# Designing a nanobody against a histidine kinase

The target is a histidine kinase from Betaproteobacteria, possibly a single domain of it.

Target sequence: MAIGFYCNREVVITEPGTNVLEAAQLMRQYHVGTLVVAEKVDGIVRPKGIVTDRDLVLGVMAADLKPDTILVSDIMPDSLYTVRDEESVSETMRIMRSHGVRRILVVDWQGGLQGIVSVDDLIALLTEEMQELAKLIAREQERERATRK

Starting nanobody, numbered sequentially along the chain: DVQLVESGGGLVQPGGSLRLSCAYSGSIDRLASSDWYRQAPGKERELVAGIEVSIDGGADSTNYADSVKGRFTISRDSAKNTVYLQMNSLKPEDTAVYYCNALVRAKSAKILYWGQGTQVTVSS

Modelled complex:
């Protein structure tokens, strides 16, 4: 199963020069815990970073800094983790585990942003798959009983 | 929230034409850009055409992949909240699932939306 098929394709994008107060307001307005810092170059939306509500808490509030004086680029993590849209769900989970991230960006072969995947998205997907297996087992048992003689 | 719905795909003979539509549920007046991509079986997703909306009211900027220049035209109709891809002189190698996206302005942010895709098949 290719991760690009299951990723969240609605992504809130901001710029490095957005201050943290605006970032928090965007998170509140659009009901998201994550903003992607990206720019469009030659027709391609290229991600540069991710900032989360936890980054705002730890990088600004916990440091007793004024949010309107701090830019997203000042606090966002140095590392950006991505997977290709054709990558499997299993490999995506392995990559997320190996880097200790709860969210990962999905990109195409040119590095163009396709979407975002969270641990919550993966749990929901795996729960659906487990339920389909339970239905398969119930159907197999039903058929076995119907053919007994 | 903005939803993107592609339509206009289908089966067409080589040399034929199709017009794909990418309809937005929100106001297209805030559109920053929209792009059409395609992905053929076993191939990488590729950019086909893009439109950039001028901030200061000037003409929109368009670009095209070399493989479709002169055959495909991207345009928009703000009154209908729709971006179009007019595909002429279709070839079998144009067979793919076509996806649209939109980058929509929202205060100091932009929101990226992707459609679900529409199948285009060019076959005799």
């Amino acid at each position: 199963m290719a991760i690009g098929f299951y990723c969240n394709r609605e992504v809130v994008i901001t710029e490095p020069g957005t201050n943290v107060l605006e970032a928090a307001q965007l998170m509140r307005q659009y009901h998201v815990g994550t903003l992607v810092v990206a720019e469009k170059v030659d027709g391609i939306v290229r991600p540069k970073g991710i900032v989360t509500d936890r980054d705002l808490v730890l990088g600004v509030m916990a440091a007793d800094l004024k949010p309107d004086t701090i830019l997203v680029s000042d606090i966002m993590p140095d590392s950006l983790y991505t997977v290709r849209d054709e990558e499997s769900v299993s490999e995506t989970m392995r990559i997320m585990r190996s880097h200790g991230v709860r969210r990962i960006l999905v990109v195409d072969w040119q590095g163009g942003l396709q979407g975002i995947v969270s641990v919550d998205d993966l749990i929901a997907l795996l729960t659906e798959e487990m339920q389909e297996l339970a239905k398969l087992i119930a159907r197999e048992q039903e058929r076995e009983r119907a053919t007994r003689k | 929230d903005v939803q993107l719905v592609e339509s206009g795909g289908g089966l067409v003979q080589p040399g034929g034409s199709l017009r794909l539509s990418c309809a937005y549920s929100g106001s297209i007046d805030r559109l920053a850009s929209s792009d059409w991509y395609r992905q053929a079986p076993g191939k990488e997703r590729e950019l086909v055409a893009g439109i950039e909306v001028s901030i200061d009211g000037g003409a929109d900027s368009t670009n095209y992949a070399d493989s479709v220049k002169g055959r495909f035209t991207i345009s928009r109709d703000s009154a209908k909240n729709t971006v179009y891809l007019q595909m002429n002189s279709l070839k079998p190698e144009d067979t793919a699932v076509y996806y649209c996206n939109a980058l929509v302005r929202a205060k100091s942010a932009k929101i990226l939306y992707w459609g679900q895709g529409t199948q285009v098949t060019v076959s005799s």

All structures and binding effects described here are computed predictions, not measurements.

1. Q: In the nanobody's CDR3 loop, Leu112 packs against target Ile13 and Leu113 and shares a backbone hydrogen bond with target Val11. What does Leu112 to Ser do? A: Computed binding goes up, and the substitution is kept. Serine retains the backbone bond but loses the packing, and framework residues Tyr37 and Arg45 lose hydrogen bonds to the target. These contacts do not explain the gain.

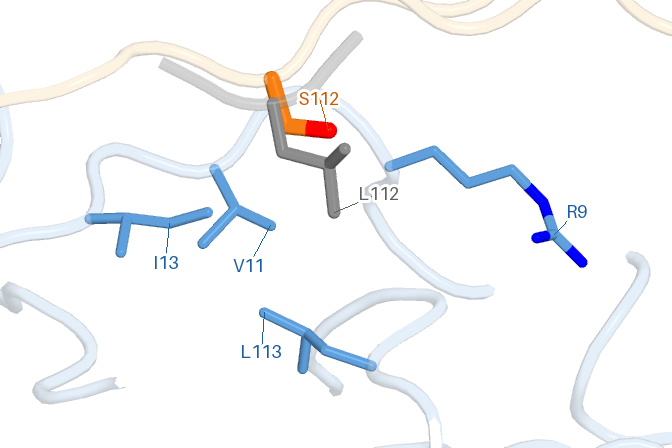
Leu112 to Ser, with the old side chain in gray, the new one in orange, and target Arg9, Val11, Ile13 and Leu113 in blue. Only one of the repeated predictions is pictured each time, with dashes for its possible hydrogen bonds; the description keeps to bonds found in a majority of the models.

2. Q: Glu52 in CDR2 rests against target Lys40. In CDR3, Ser108 grazes target Thr14, Thr18, Glu22 and Leu26, and Tyr113 touches target Glu10. How do Glu52 to Leu, Ser108 to Arg and Tyr113 to Phe fare together? A: The candidate ranks far lower than the best design so far and is dropped. Arg108 forms a salt bridge with target Glu22 and Phe113 still touches Glu10, but Leu52 has no stable contact. The new charge pair apparently cannot offset the combined costs.

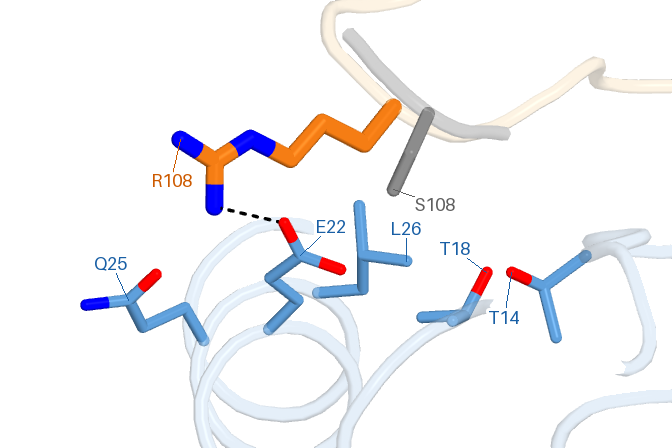
Ser108 to Arg, near target Thr14, Thr18, Glu22 and Leu26.

3. Q: Ile111 in CDR3 lies against target Val12 and Tyr30. What if Ile111 to Val joins Ser108 to Asp, near target Glu22, and Tyr113 to Met, beside target Glu10? A: The predicted loss is large, so none is kept. The complex cannot be modelled reliably, leaving repulsion between Asp108 and target Glu22 as only a guess.

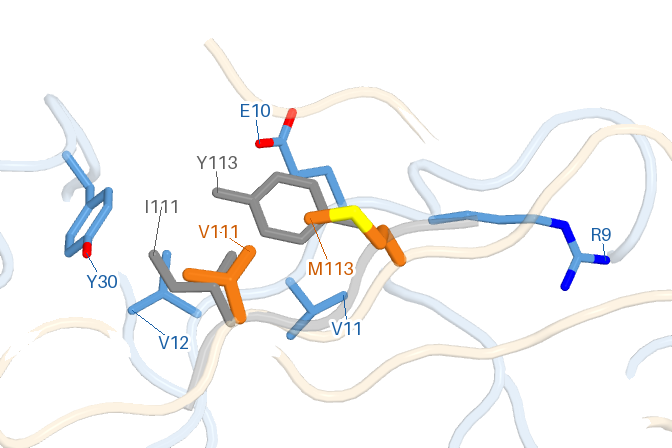
Ile111 to Val and Tyr113 to Met, with target Glu10, Val12 and Tyr30.

4. Q: Ser33 in CDR1 hydrogen-bonds to target Lys40, while CDR3's Ala109, next to the loosely engaged Ser108, contacts target Leu26. What follows from Ser33 to Tyr, Ser108 to Gly and Ala109 to Gly? A: The set is expected to enhance affinity and is carried forward. Tyr33 lies against Lys40, the Gly108 backbone hydrogen-bonds to target Thr14, and Gly109 makes only faint contact. Binder Lys110 also gains a salt bridge with target Glu15. Glycine's flexibility may help the loop settle, though this candidate cannot separate the three effects.

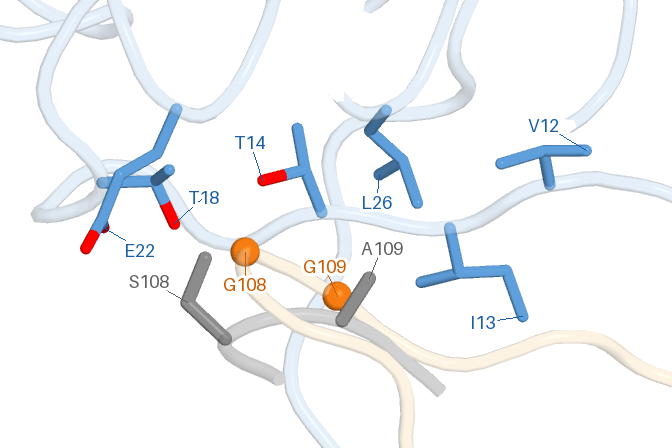
Ser108 to Gly and Ala109 to Gly, beside target Ile13, Thr14, Glu22 and Leu26.

5. Q: Ile51 in CDR2 has no lasting contact with the target. Does Ile51 to Val matter? A: Computed binding is essentially unchanged, and isoleucine stays. Valine makes no stable contact either, so the missing carbon probably matters little.

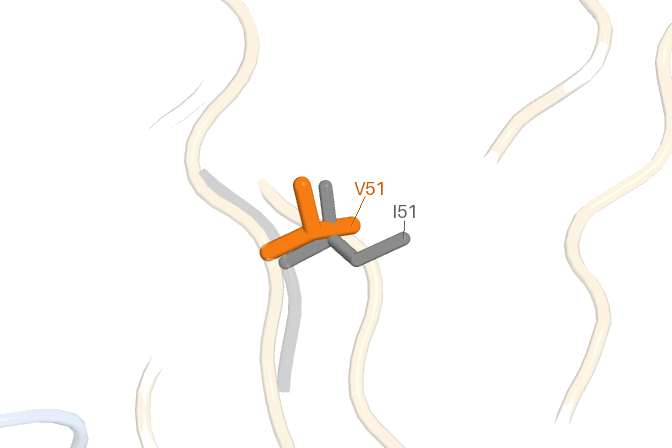
Ile51 to Val, with no target residue close enough to draw.

6. Q: Leu103 in CDR3 only brushes target Ile13, Lys40 and Val45. What comes of Leu103 to Tyr? A: It ranks higher and becomes the best design so far. Tyr103 packs against Ile13 and Val45, while binder Tyr33 now reaches Val45 and binder Lys110 leans on Ile13. The larger ring probably covers this hydrophobic patch more fully.

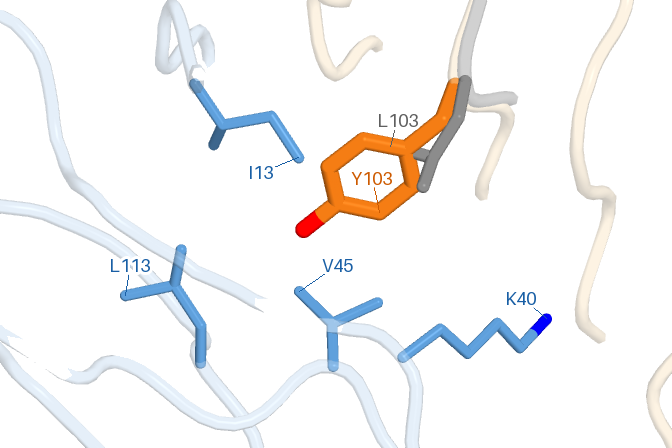
Leu103 to Tyr, among target Ile13, Lys40, Val45 and Leu113.

7. Q: Binder Tyr113 sits against target Glu10. How does Tyr113 to Ile compare? A: It is predicted to be tolerated, with no clear change, and is not adopted. Isoleucine loses the Glu10 contact, which suggests that this contact contributes little.

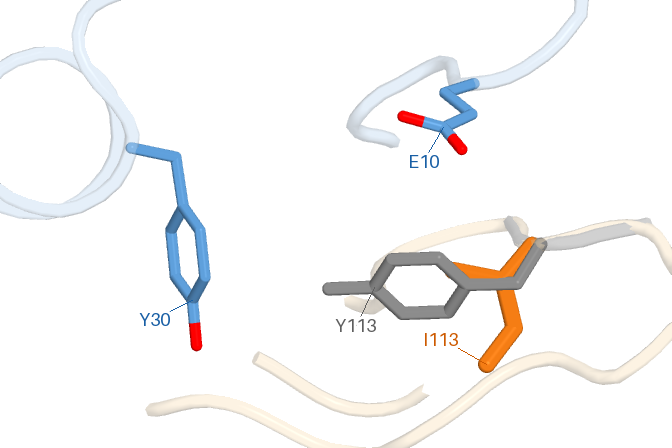
Tyr113 to Ile, near target Glu10 and Tyr30.

8. Q: Binder Glu52 now skims target Lys40, Tyr103 covers target Ile13 and Val45, and Tyr113 meets target Glu10. What about Glu52 to Asp, Tyr103 to Asp and Tyr113 to Asn? A: Computed binding goes down sharply, and the candidate is discarded. No dependable structure emerges. A charge on the hydrophobic patch is a plausible cause, but it is not tested alone.

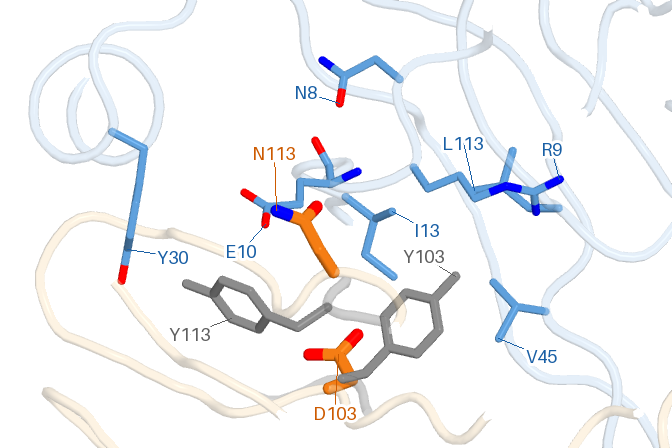
Tyr103 to Asp and Tyr113 to Asn, overlaid on the earlier design's pose, with target Glu10, Ile13 and Val45.

9. Q: In CDR3, Lys107 lightly touches target Glu22, Gln25 and Leu26, while Lys110 pairs with target Glu15 and holds target Ile13 through packing and a backbone bond. What happens with Lys107 to Leu, Lys110 to Leu and, over the hydrophobic patch, Tyr103 to Asn? A: The combination is predicted to be very damaging and is rejected. Its placement on the target is uncertain, although removing both the ring and the salt bridge could account for the result.

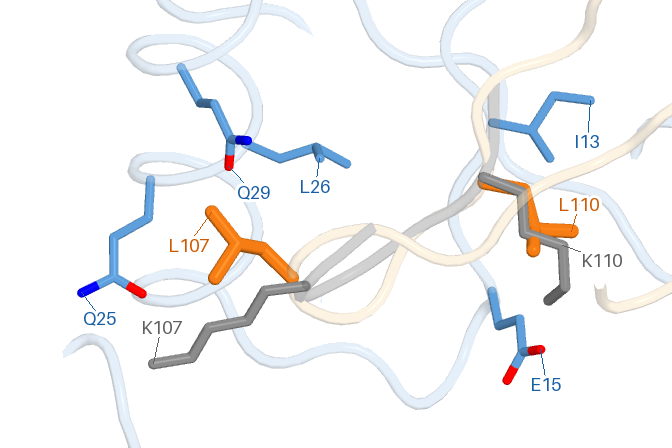
Lys110 to Leu and Lys107 to Leu, with target Ile13, Glu15, Gln25 and Leu26.

10. Q: Binder Gly109 makes glancing contact with target Ile13, Thr14 and Leu26. What is the effect of Gly109 to Glu? A: It is expected to reduce affinity greatly, so glycine remains. There is no trustworthy model of the new contacts, but a long, charged side chain may fit poorly beside the nonpolar Leu26.

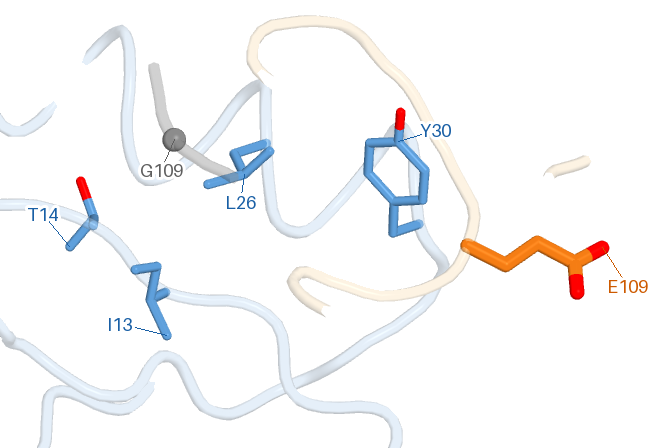
Gly109 to Glu, overlaid on the earlier design's pose, with target Ile13, Thr14, Leu26 and Tyr30.

11. Q: Binder Tyr103 contacts target Ile13 and Val45, Gly108 bonds to target Thr14, and Ser112 both bonds to and rests on target Val11. Where do Tyr103 to Met, Gly108 to Ser and Ser112 to Asn lead? A: They bring a large predicted loss and are set aside. The bound arrangement is unresolved, so the cost cannot be traced to any one substitution.

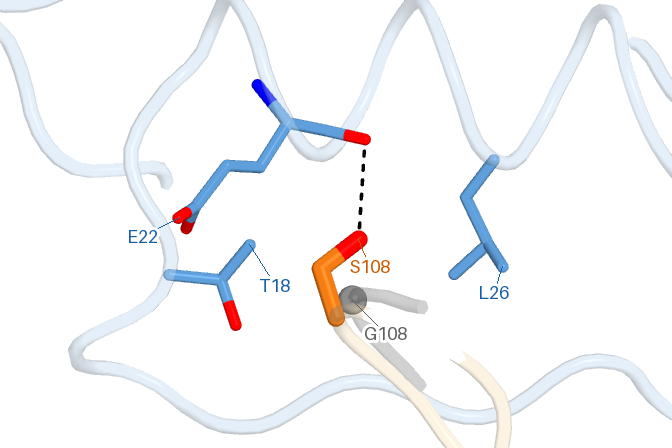
Gly108 to Ser, near target Thr18, Glu22 and Leu26.

12. Q: Binder Ile111 touches target Val12 and Tyr30. Does Ile111 to Leu change anything? A: The candidate ranks about level, and isoleucine is retained. Leucine keeps only the Tyr30 contact, and binder Tyr113 slips off target Glu10. A hydrophobic side chain against Tyr30 may be enough here.

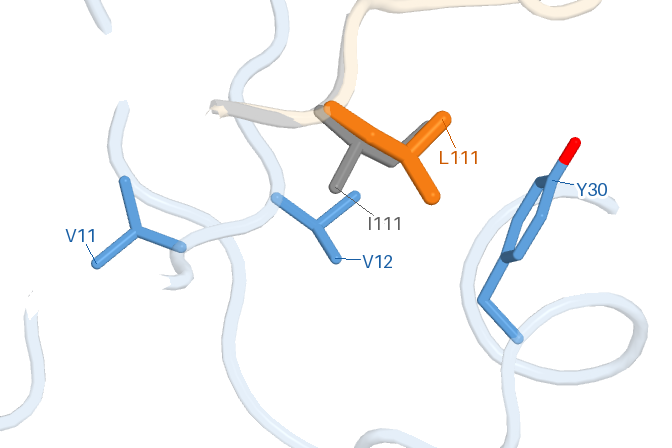
Ile111 to Leu, beside target Val11, Val12 and Tyr30.

13. Q: Binder Tyr33 lies on target Lys40 and Val45, Ile51 now just reaches Lys40, and Lys110 engages target Ile13 and Glu15. How do Tyr33 to Leu, Ile51 to Arg and Lys110 to Tyr perform? A: Computed binding goes down, and the best design so far stands. Leu33 touches only Lys40, and Arg51 finds no stable partner. Tyr110 keeps the backbone bond but meets Glu15 through packing and a hydrogen bond instead of a salt bridge. Target Lys40 also switches its salt bridge from binder Asp35 to Glu52. Reduced hydrophobic coverage and the lost Glu15 charge pair may both contribute.

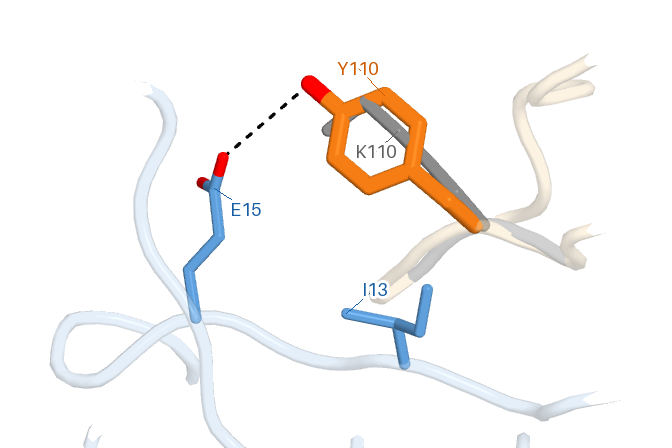
Lys110 to Tyr, with target Ile13 and Glu15.

14. Q: Binder Gly109 still grazes target Ile13, Thr14 and Leu26. What does Gly109 to Pro bring? A: A steep predicted loss follows, and it is not kept. Proline packs against Leu26, but binder Gly108 loses its bond to Thr14 and binder Ile111 leaves target Val12. Proline's rigid backbone probably distorts the loop. Together with the glutamate result, this suggests a need for a small, flexible residue.

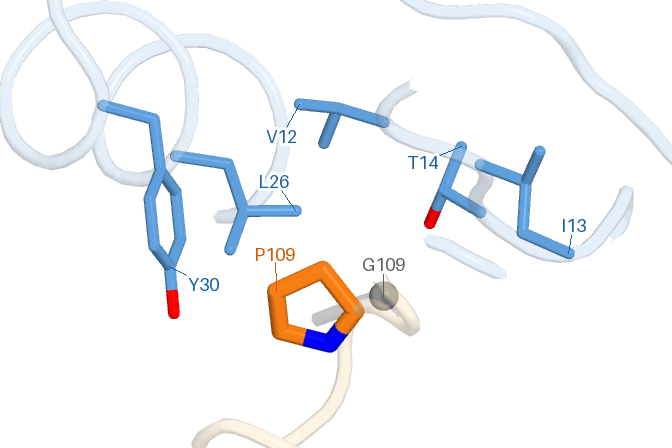
Gly109 to Pro, among target Val12, Ile13, Thr14, Leu26 and Tyr30.

15. Q: With binder Tyr33 lying across target Lys40 and Val45, what does the reversal Tyr33 to Ser do? A: The candidate ranks far lower, so tyrosine stays. Serine hydrogen-bonds to Lys40, and binder Glu52 gains a salt bridge there, but the ring's packing is gone. Binder Lys110 also stops packing against target Ile13, and framework Arg45 and Trp114 each lose a contact with target Arg9. Packing at position 33 seems to be worth more than the polar contacts that replace it.

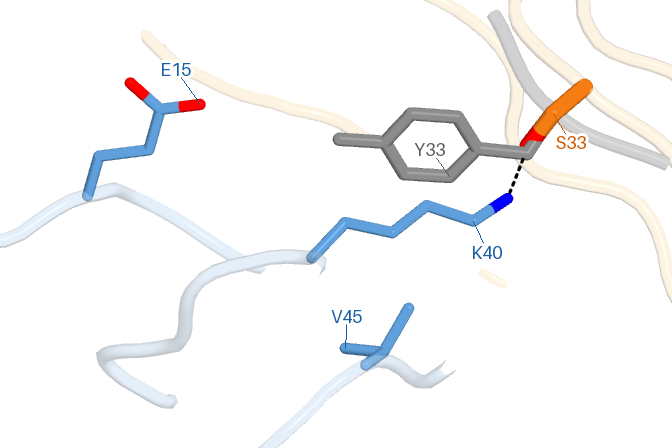
Tyr33 to Ser, near target Glu15, Lys40 and Val45.

16. Q: At the same site against target Lys40 and Val45, how does Tyr33 to Phe fare? A: Computed binding holds about steady, and the design is left as it was. Phenylalanine preserves both contacts, implying that the ring matters more than the hydroxyl.

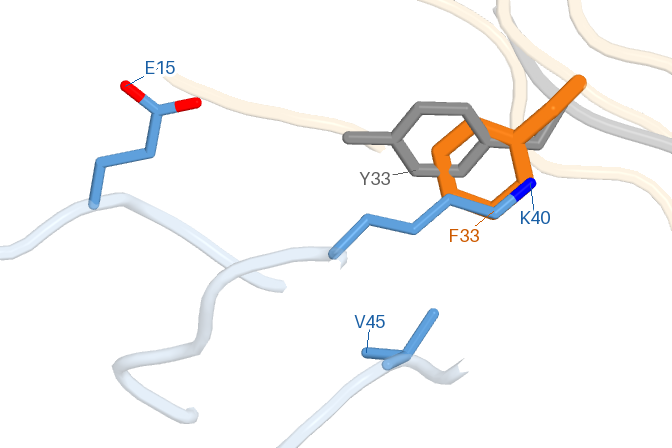
Tyr33 to Phe, near target Glu15, Lys40 and Val45.

The overall best is candidate 6, which carries Ser33 to Tyr, Leu103 to Tyr, Ser108 to Gly, Ala109 to Gly and Leu112 to Ser. It ranks far higher than the starting nanobody, and its interface is predicted with confidence.

Final sequence: DVQLVESGGGLVQPGGSLRLSCAYSGSIDRLAYSDWYRQAPGKERELVAGIEVSIDGGADSTNYADSVKGRFTISRDSAKNTVYLQMNSLKPEDTAVYYCNAYVRAKGGKISYWGQGTQVTVSS

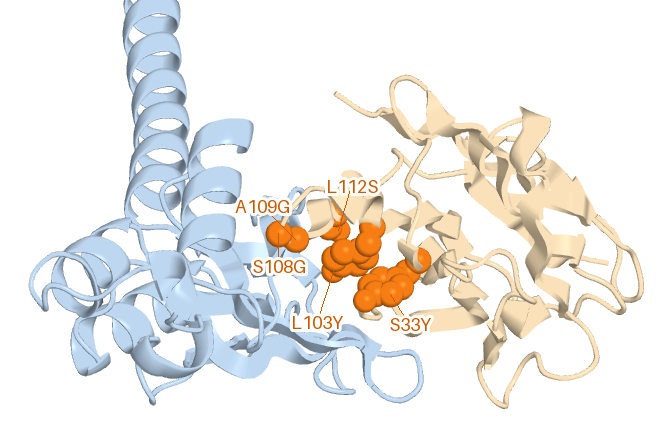
The whole final complex, with the target in pale blue, the binder in pale orange and side chains that differ from the start as orange spheres.

For this target, the predictions favor aromatic rings over the patch formed by its Ile13, Lys40 and Val45: tyrosine or phenylalanine at binder position 33, and tyrosine at 103. They also favor a CDR3 whose backbone hydrogen-bonds to target Val11, Ile13 and Thr14, with serine rather than leucine at 112 and glycines at 108 and 109, although 108 is never varied alone. Position 111 suits isoleucine or leucine against target Tyr30.

Around this core, the model pairs binder Lys110, Asp35 and Glu44 with target Glu15, Lys40 and Arg84, respectively, though no candidate isolates these salt bridges. Valine at 51 and isoleucine at 113 make little predicted difference. The predictions argue most clearly against serine at 33 and glutamate or proline at 109. Less directly, through combined substitutions, they also argue against giving up Tyr103 or Lys110.